# Tuning a minibinder against an AraC-type DNA-binding protein

The target is an AraC-type DNA-binding protein from Belliella, or possibly one domain of it.

Target sequence: MIIKASLNEKYLLIKMGVSEESSNKRSQEVILMALHRFVHVEQRFLNQNFNLANLSIELGLSEEDVNLLFSEEFDLSFDAWLKKSRVEYLISFFYKYGGALSLQEYAKFTGYITIQSMLDDFKSEMGVDFPLPMINKLK

Starting binder sequence: PPLTKEETAAIKKLGVDTYDRLSNSMPPGEEKELRQLVWAMFGAIKDGDDAELRRLNRELIEKYVQ

Modelled complex:
């Protein structure tokens, strides 16, 4: 997104004591603080509604710019980062709760809409199947 | 008094159903609080801690079911 600075907009920023560069830098700092809060404090990746489209809206960035932000901050595309983060948490969650939870519960509380998408991501990241036999023994 | 398997399953279901009903429509900070409450209930179930599970179930009902 290329910002087209109108003469009136620049004049207002100067009159208020805010330079164009200082305003842009502050906006980037606010975006980075919001991202840190969303990811590390609120852990929104564990929610099914956390996706590229919704994050784009929340940050006020295009989806392309969100991917650039994630590439710069995490060295991953948004989708790759999301998969890695959810699977890492799924591993921790399974280690803690084991057979006490069903597959549907594991999917729901790690942000997956379907069991199959969770199982596919786990296999993609870990190279092995999620431990279905232990869970399938529960009636 | 100990919870039966049926009572434990019902309490777990209430927690999961409450999360499923509310999580997509609540603010992220509130969603995290509800998620952590249900996770604590899972922990109490795994540990067989019926007193804690009853306490958490009361909290769930008071804050989110009514």
């Amino acid at each position: 997104m290329i910002i087209k600075a109108s003469l009136n907009e620049k004049y207002l920023l100067i009159k208020m004591g805010v330079s164009e560069e200082s305003s842009n830098k502050r906006s980037q700092e606010v975006i980075l603080m919001a991202l840190h809060r969303f990811v590390h404090v609120e852990q929104r990746f564990l929610n099914q509604n956390f996706n590229l489209a919704n994050l784009s809206i929340e940050l006020g960035l295009s989806e392309e710019d969100v991917n650039l932000l994630f590439s710069e901050e995490f060295d991953l595309s948004f989708d790759a980062w999301l998969k890695k983060s959810r699977v890492e948490y799924l591993i921790s969650f399974f280690y803690k709760y084991g057979g006490a939870l069903s597959l549907q519960e594991y999917a729901k509380f790690t942000g997956y809409i379907t069991i199959q998408s969770m199982l596919d991501d786990f296999k993609s990241e870990m190279g092995v199947d999620f431990p279905l036999p232990m869970i399938n023994k529960l009636k | 008094p100990p919870l039966t398997k049926e009572e434990t399953a019902a309490i777990k279901k209430l927690g999961v159903d409450t999360y499923d009903r509310l999580s997509n429509s609540m603010p992220p900070g509130e969603e995290k609080e509800l998620r952590q409450l249900v996770w604590a209930m899972f922990g109490a179930i795994k540990d067989g801690d019926d007193a804690e599970l009853r306490r958490l179930n009361r909290e769930l009902i008071e804050k989110y079911v009514q």

Every structure and outcome here is a computed prediction, not a measurement.

## 1. K12R+K46Y

It would seem that K12R+K46Y leaves predicted affinity far lower. In the starting binder, Lys12 on helix 1 forms a salt bridge with target Glu105 and a hydrogen bond to the Ala100 backbone. Lys46 on helix 2 lies against target Lys96 and Tyr97. Arginine preserves the charge, so the bulky tyrosine is the likelier culprit, but the variant has no reliable pose to check. The starting design remains the current lead.

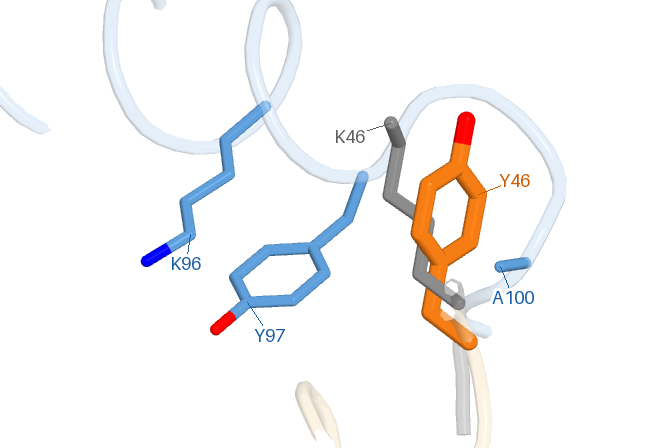
K46Y near target Lys96, Tyr97 and Ala100, with the old side chain gray, the new one orange and target residues blue. These views use one predicted model apiece and draw its polar contacts as dashes; the text counts only contacts that most of the models share.

## 2. E31Q+K32H+G43A

Swap in E31Q+K32H+G43A, all on helix 2, and the binder ends up weaker in the prediction. Gln31 keeps the hydrogen bond to target Asn47. His32 still touches target Glu42 but loses lysine's hydrogen bond to the Val41 backbone, while Ala43, like glycine, only grazes target Tyr97. The missing bond may matter, though other hydrogen bonds shift too.

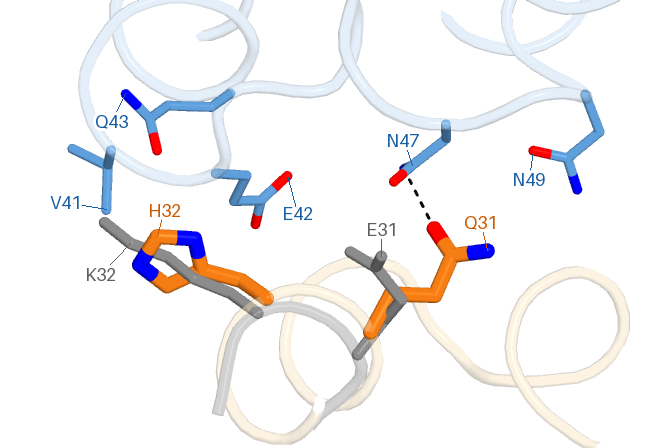
K32H and E31Q with target Val41, Glu42, Gln43, Asn47 and Asn49.

## 3. K12E+F42R

For K12E+F42R, the computed verdict is a severely impaired binder. No dependable pose emerges, but the old contacts suggest why. Glu12 would put a negative charge beside target Glu105. Arg42 would bring a positive one into the hydrophobic patch of target Phe93, Tyr97, Leu101 and Phe109, where the binder's phenylalanine sits.

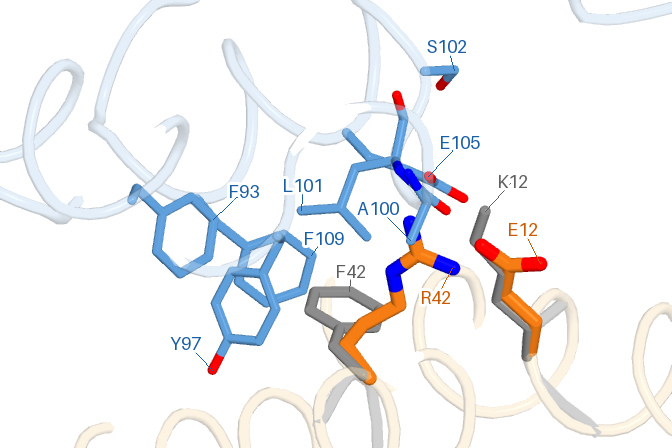
F42R and K12E, laid onto the earlier pose, with target Phe93, Tyr97, Leu101, Glu105 and Phe109.

## 4. Y19L+R35Y+W39M

Y19L+R35Y+W39M appears to leave predicted affinity much lower. In the current lead, Tyr19 rests on target Lys108 and Phe109, Arg35 hydrogen-bonds to the target's Glu42 backbone, and Trp39 spans target Leu46, Tyr89, Phe93 and Phe109. The variant cannot be placed with confidence, and any of these substantial changes in shape could be responsible.

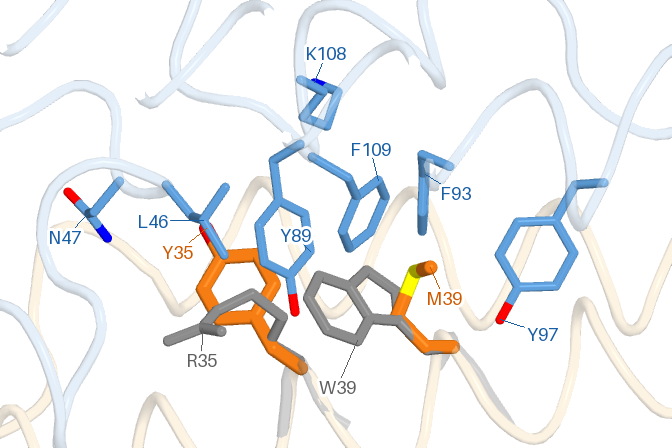
W39M and R35Y, laid onto the earlier pose, with target Leu46, Tyr89, Phe93 and Phe109.

## 5. Y19F+N24D

With Y19F+N24D swapped in, the binder is predicted to be weaker. Phe19 lacks only tyrosine's hydroxyl. Asp24 replaces an amide that hydrogen-bonds to target Asn49 with a charged group that can only accept such bonds. That may be the more disruptive change, although the pose is too uncertain to tell.

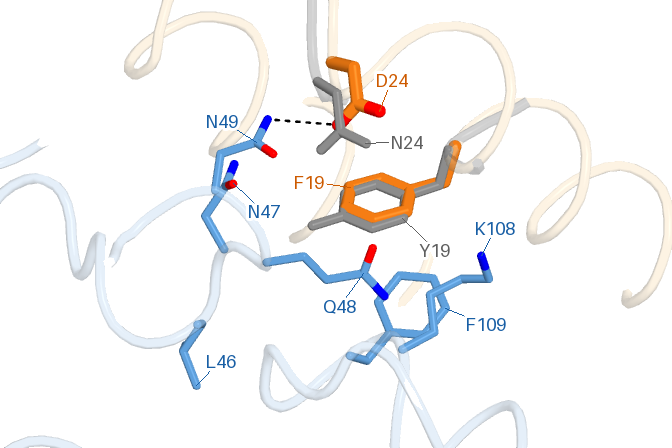
Y19F and N24D with target Gln48, Asn49, Lys108 and Phe109.

## 6. Y19F+W39D

The computed verdict on Y19F+W39D is an improved binder. Phe19 stays against target Phe109. Asp39 gives up tryptophan's broad hydrophobic contacts for a salt bridge with target Lys96 and an additional hydrogen bond to Tyr97. Binder Arg35 also gains hydrogen bonds to the backbone of target Leu46 and Phe109.

Removing the large ring may let helix 2 settle differently, though neither mutation is tested alone. Both carry forward into the new current lead.

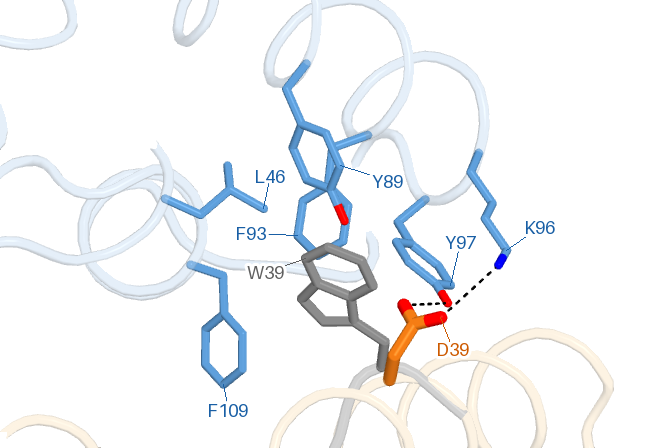
W39D with target Leu46, Tyr89, Phe93, Lys96, Tyr97 and Phe109.

## 7. E31Q+D39L

It would seem that E31Q+D39L leaves predicted affinity higher. Leu39 trades the salt bridge to target Lys96 for contact with Phe93, Tyr97 and Phe109, an aromatic surface that plausibly suits a compact hydrophobic side chain. Gln31 hydrogen-bonds to target Asn47, which Glu31 only skims in the previous lead. Binder Arg35 also bonds to Asn47, releasing its new backbone partners. This variant becomes the current lead.

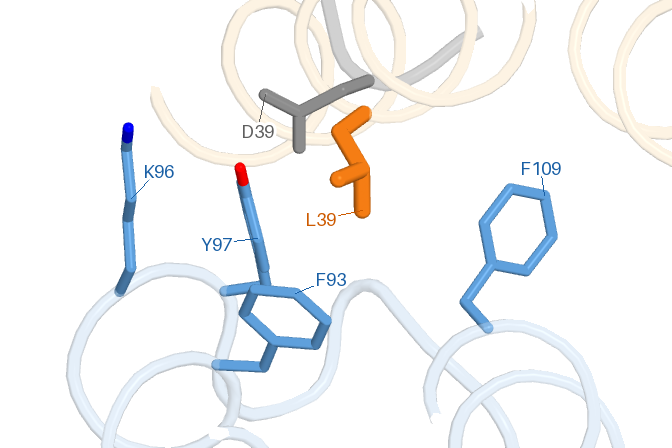
D39L with target Phe93, Lys96, Tyr97 and Phe109.

## 8. R35A+I45V+K46N

Introduce R35A+I45V+K46N and the modelled binder ends up far weaker, without a trustworthy pose. Alanine can reproduce neither Arg35's reach across target Leu46 and Phe109 nor its hydrogen bond to Asn47. Asn46 shortens a side chain that leans on target Tyr97. Binder Ile45 has no consistent target contact, so the other two mutations are the stronger suspects.

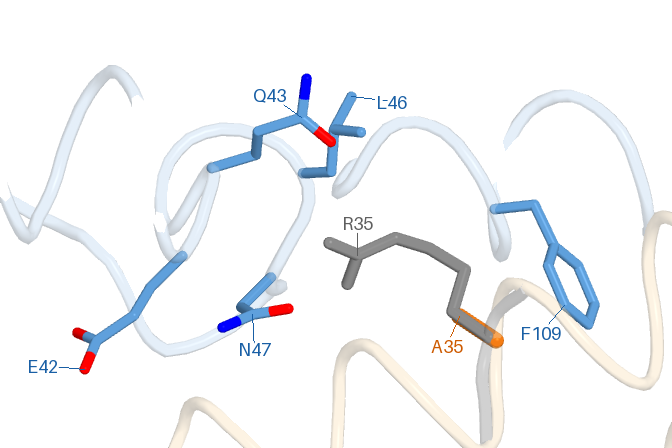
R35A, laid onto the earlier pose, with target Glu42, Gln43, Leu46, Asn47 and Phe109.

## 9. F19I+K32T+F42P

For F19I+K32T+F42P, the prediction is a badly impaired binder. Ile19 keeps target Phe109 but loses Lys108. Thr32 no longer holds target Val41, Glu42 or Gln43. Pro42 retains target Leu101 while losing Tyr97 and Phe109, and proline, lacking a backbone NH, may also distort helix 2.

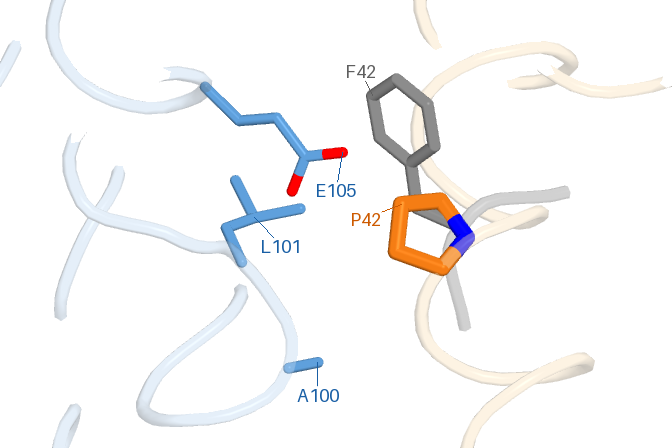
F42P with target Ala100, Leu101 and Glu105, the old binder laid onto the new pose.

## 10. D20Y+V38N

D20Y+V38N looks to leave predicted affinity far lower. Tyr20 removes the charge behind Asp20's salt bridge with target Lys108. Asn38 puts a polar amide where valine meets the ring of target Phe109. Both look like chemical mismatches, though no convincing pose is available to confirm either.

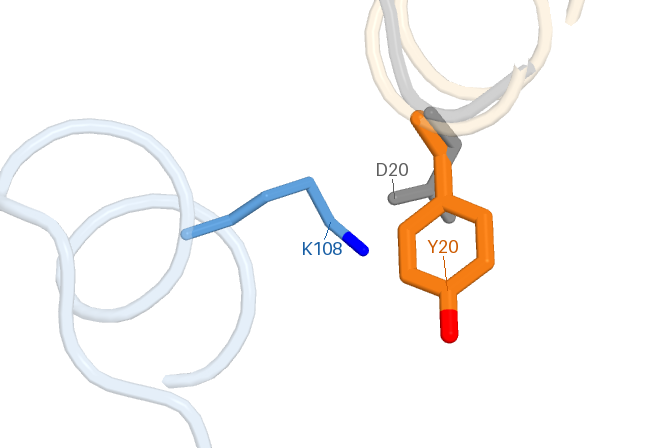
D20Y, laid onto the earlier pose, with target Lys108.

## 11. P28A+K32R

Swap in P28A+K32R and the binder is expected to be weaker. Ala28 touches target Arg44 as proline does. Arg32 keeps the hydrogen bond to the target's Val41 backbone and adds one to Gln43. These contacts do not explain the decline, although proline's rigidity may be useful near the start of helix 2.

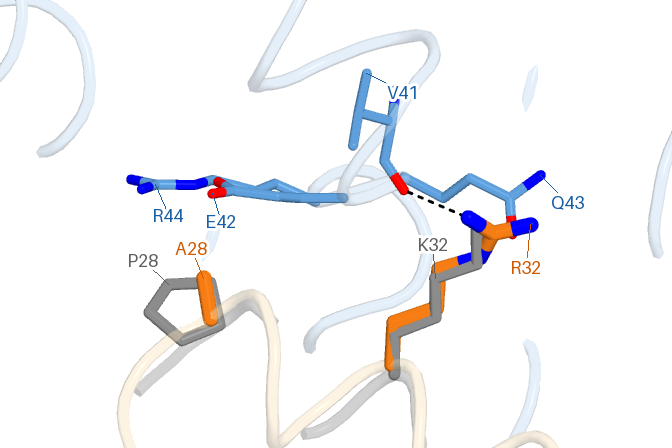
K32R and P28A with target Val41, Glu42, Gln43 and Arg44.

## 12. K12R+K32H+L39I

The modelled verdict on K12R+K32H+L39I is an improved binder. Arg12 preserves the links to target Ala100 and Glu105. His32 hydrogen-bonds to the backbone of target Glu42 as well as Val41. Ile39 keeps leucine's aromatic partners and adds a backbone-mediated hydrogen bond with target Tyr97, while binder Gln31 loses its bond to Asn47.

The added bonds may explain the gain. K12R and K32H both appear in earlier variants that fare worse, so a combination's result is no verdict on each member. All three mutations enter the current lead.

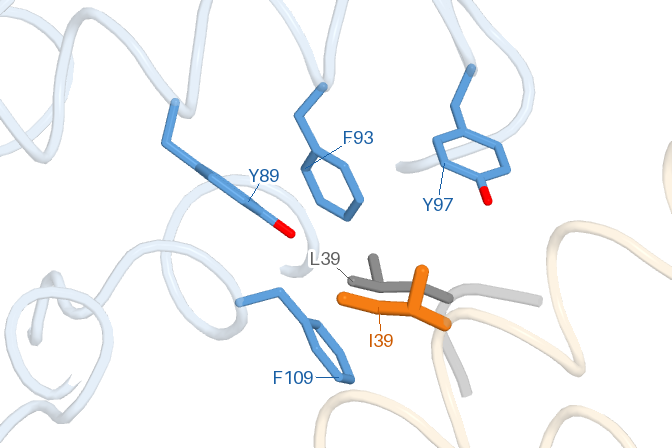
L39I with target Tyr89, Phe93, Tyr97 and Phe109.

## 13. R12N+F19D

It would seem that R12N+F19D leaves computed affinity much lower. Neutral Asn12 cannot form a salt bridge with target Glu105. Asp19 might in principle pair with target Lys108, but it replaces a ring with a charge beside hydrophobic Phe109. With the pose unresolved, these explanations remain inferences.

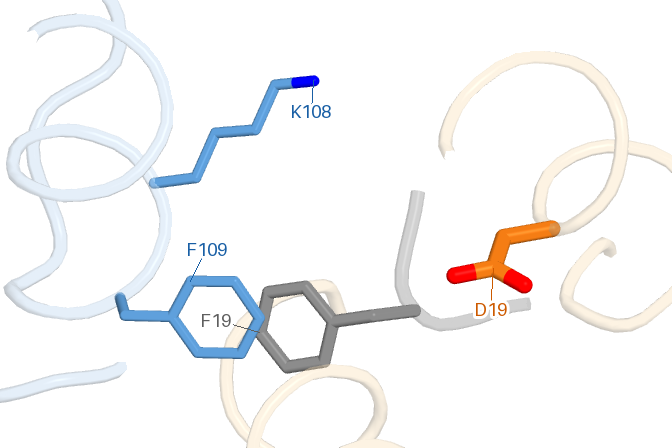
F19D, laid onto the earlier pose, with target Lys108 and Phe109.

## 14. P28S+R35E

Bring in P28S+R35E and the binder ends up weaker in the model. Ser28 still meets target Arg44, and Glu35 still lies against target Leu46 and Phe109. Gone are arginine's hydrogen bonds to target Asn47 and the backbone of Glu42 and Gln43. Glutamate cannot donate to backbone carbonyls, which probably contributes, even though binder Gln31 regains its bond to Asn47.

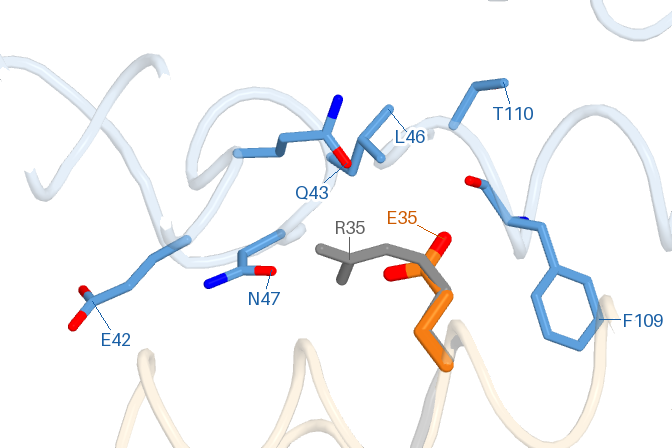
R35E with target Glu42, Gln43, Leu46, Asn47 and Phe109.

## 15. R35H+Q36L+F42N

For R35H+Q36L+F42N, the computed verdict is a greatly impaired binder with no well-defined pose. His35 probably lacks the reach to maintain arginine's hydrogen bonds. Asn42 offers a small polar group to target Tyr97, Leu101 and Phe109 in place of a ring. Binder Gln36 only brushes target Gln43 and Tyr89, so its replacement may matter less.

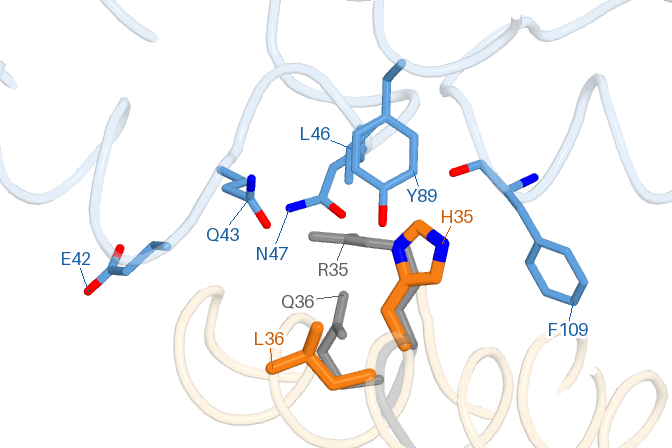
R35H and Q36L with target Glu42, Gln43, Leu46, Asn47, Tyr89 and Phe109.

## 16. N24V+G29V+H32N

N24V+G29V+H32N appears to leave predicted affinity lower. Val24 cannot keep the hydrogen bond that Asn24 now makes to target Gln48. Asn32 still touches target Glu42 but loses histidine's backbone hydrogen bonds. Val29 gains contact with Glu42, and binder Arg35 bonds to the target's Leu46 backbone, apparently without making up the difference.

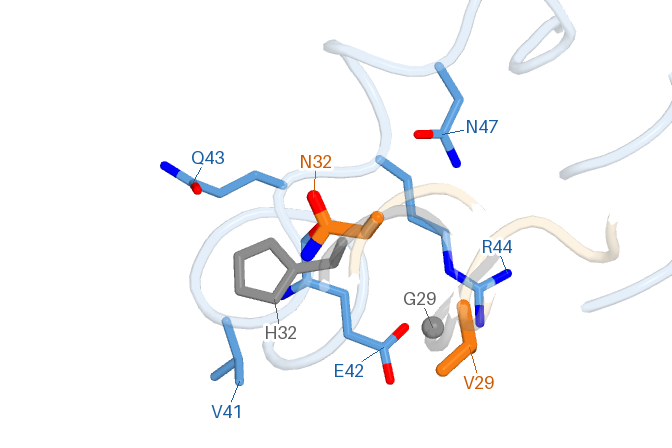
H32N and G29V with target Val41, Glu42, Gln43, Arg44 and Asn47.

## 17. V16S+K46R

Swap in V16S+K46R and the predicted binder is far weaker. Ser16 hydrogen-bonds to target Lys108, whereas valine only grazes Glu105. Arg46 exchanges contact with target Tyr97 for a hydrogen bond to the Lys96 backbone. The contacts do not account for so large a drop. Serine may destabilize helix 1, or lysine's fit against Tyr97 may matter more than it appears.

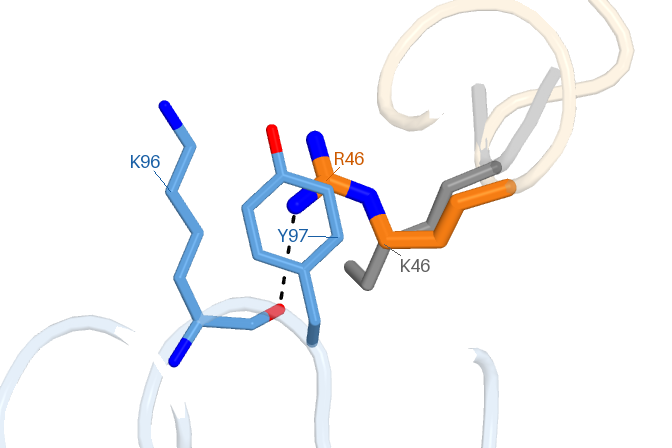
K46R with target Lys96 and Tyr97.

## 18. R12Y+D20N+F42M

The prediction for R12Y+D20N+F42M is a severely impaired binder. Tyr12 and Asn20 remove the charges that pair helix 1 with target Glu105 and Lys108. Met42 stays hydrophobic but lacks phenylalanine's flat face against target Tyr97, Leu101 and Phe109. No credible pose results, and the effects cannot be separated.

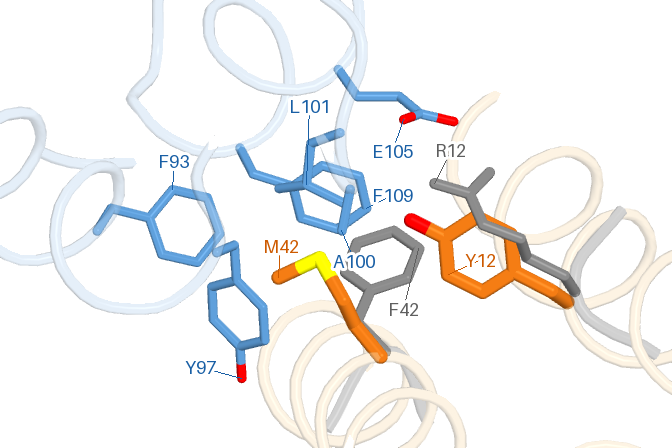
F42M and R12Y, laid onto the earlier pose, with target Tyr97, Ala100, Leu101, Glu105 and Phe109.

## 19. V16G+R35M

It would seem that V16G+R35M leaves predicted affinity far lower. Met35 keeps contact with target Leu46 and Phe109 but none of arginine's hydrogen bonds, suggesting that hydrophobic contact alone is insufficient here. Gly16 has no lasting target contact and may loosen helix 1. Binder Phe42 also slips off target Tyr97. The current lead is unchanged.

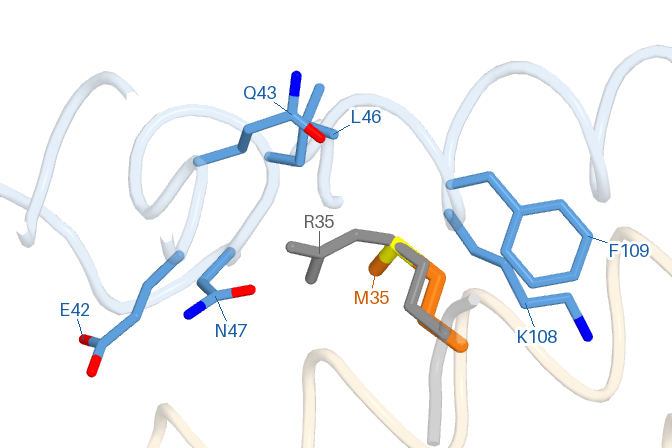
R35M with target Glu42, Gln43, Leu46, Asn47, Lys108 and Phe109.

## What this target wants from a binder

The best design is variant 12, which differs from the start by K12R+Y19F+E31Q+K32H+W39I. It is predicted to bind far better than the starting design, with a confidently modelled interface.

Final binder sequence: PPLTKEETAAIRKLGVDTFDRLSNSMPPGEQHELRQLVIAMFGAIKDGDDAELRRLNRELIEKYVQ

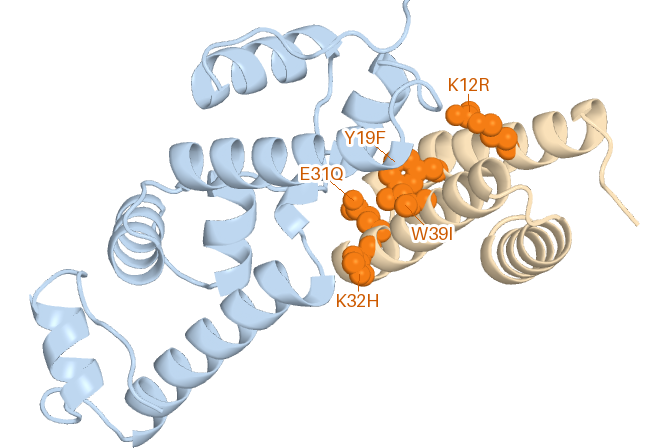
The final complex, with the target pale blue, the binder pale orange and side chains that differ from the start as orange spheres.

Because mutations always arrive in groups, preferences at single positions are inferences. The predictions favor a hydrophobic center built around target Phe93, Tyr97, Leu101 and Phe109. The binder covers it with aromatic rings at positions 19 and 42, valine at 38 and a branched aliphatic residue at 39. Position 39 is adaptable, with aspartate, leucine and isoleucine each appearing in an improved variant.

Around that center, they favor a positive residue at binder position 12 for target Glu105 and aspartate at 20 for target Lys108. The target's stretch from Val41 to Asn49 suits hydrogen-bonding side chains, supplied by binder Asn24, Gln31, His32 and especially Arg35, every replacement of which accompanies a predicted decline.

The predictions argue against losing the ring at binder position 19 or 42, neutralizing either salt bridge, or replacing Arg35. Variants that change binder Val16, Pro28 or Lys46 also fare worse, so these are best kept even though their contacts look modest.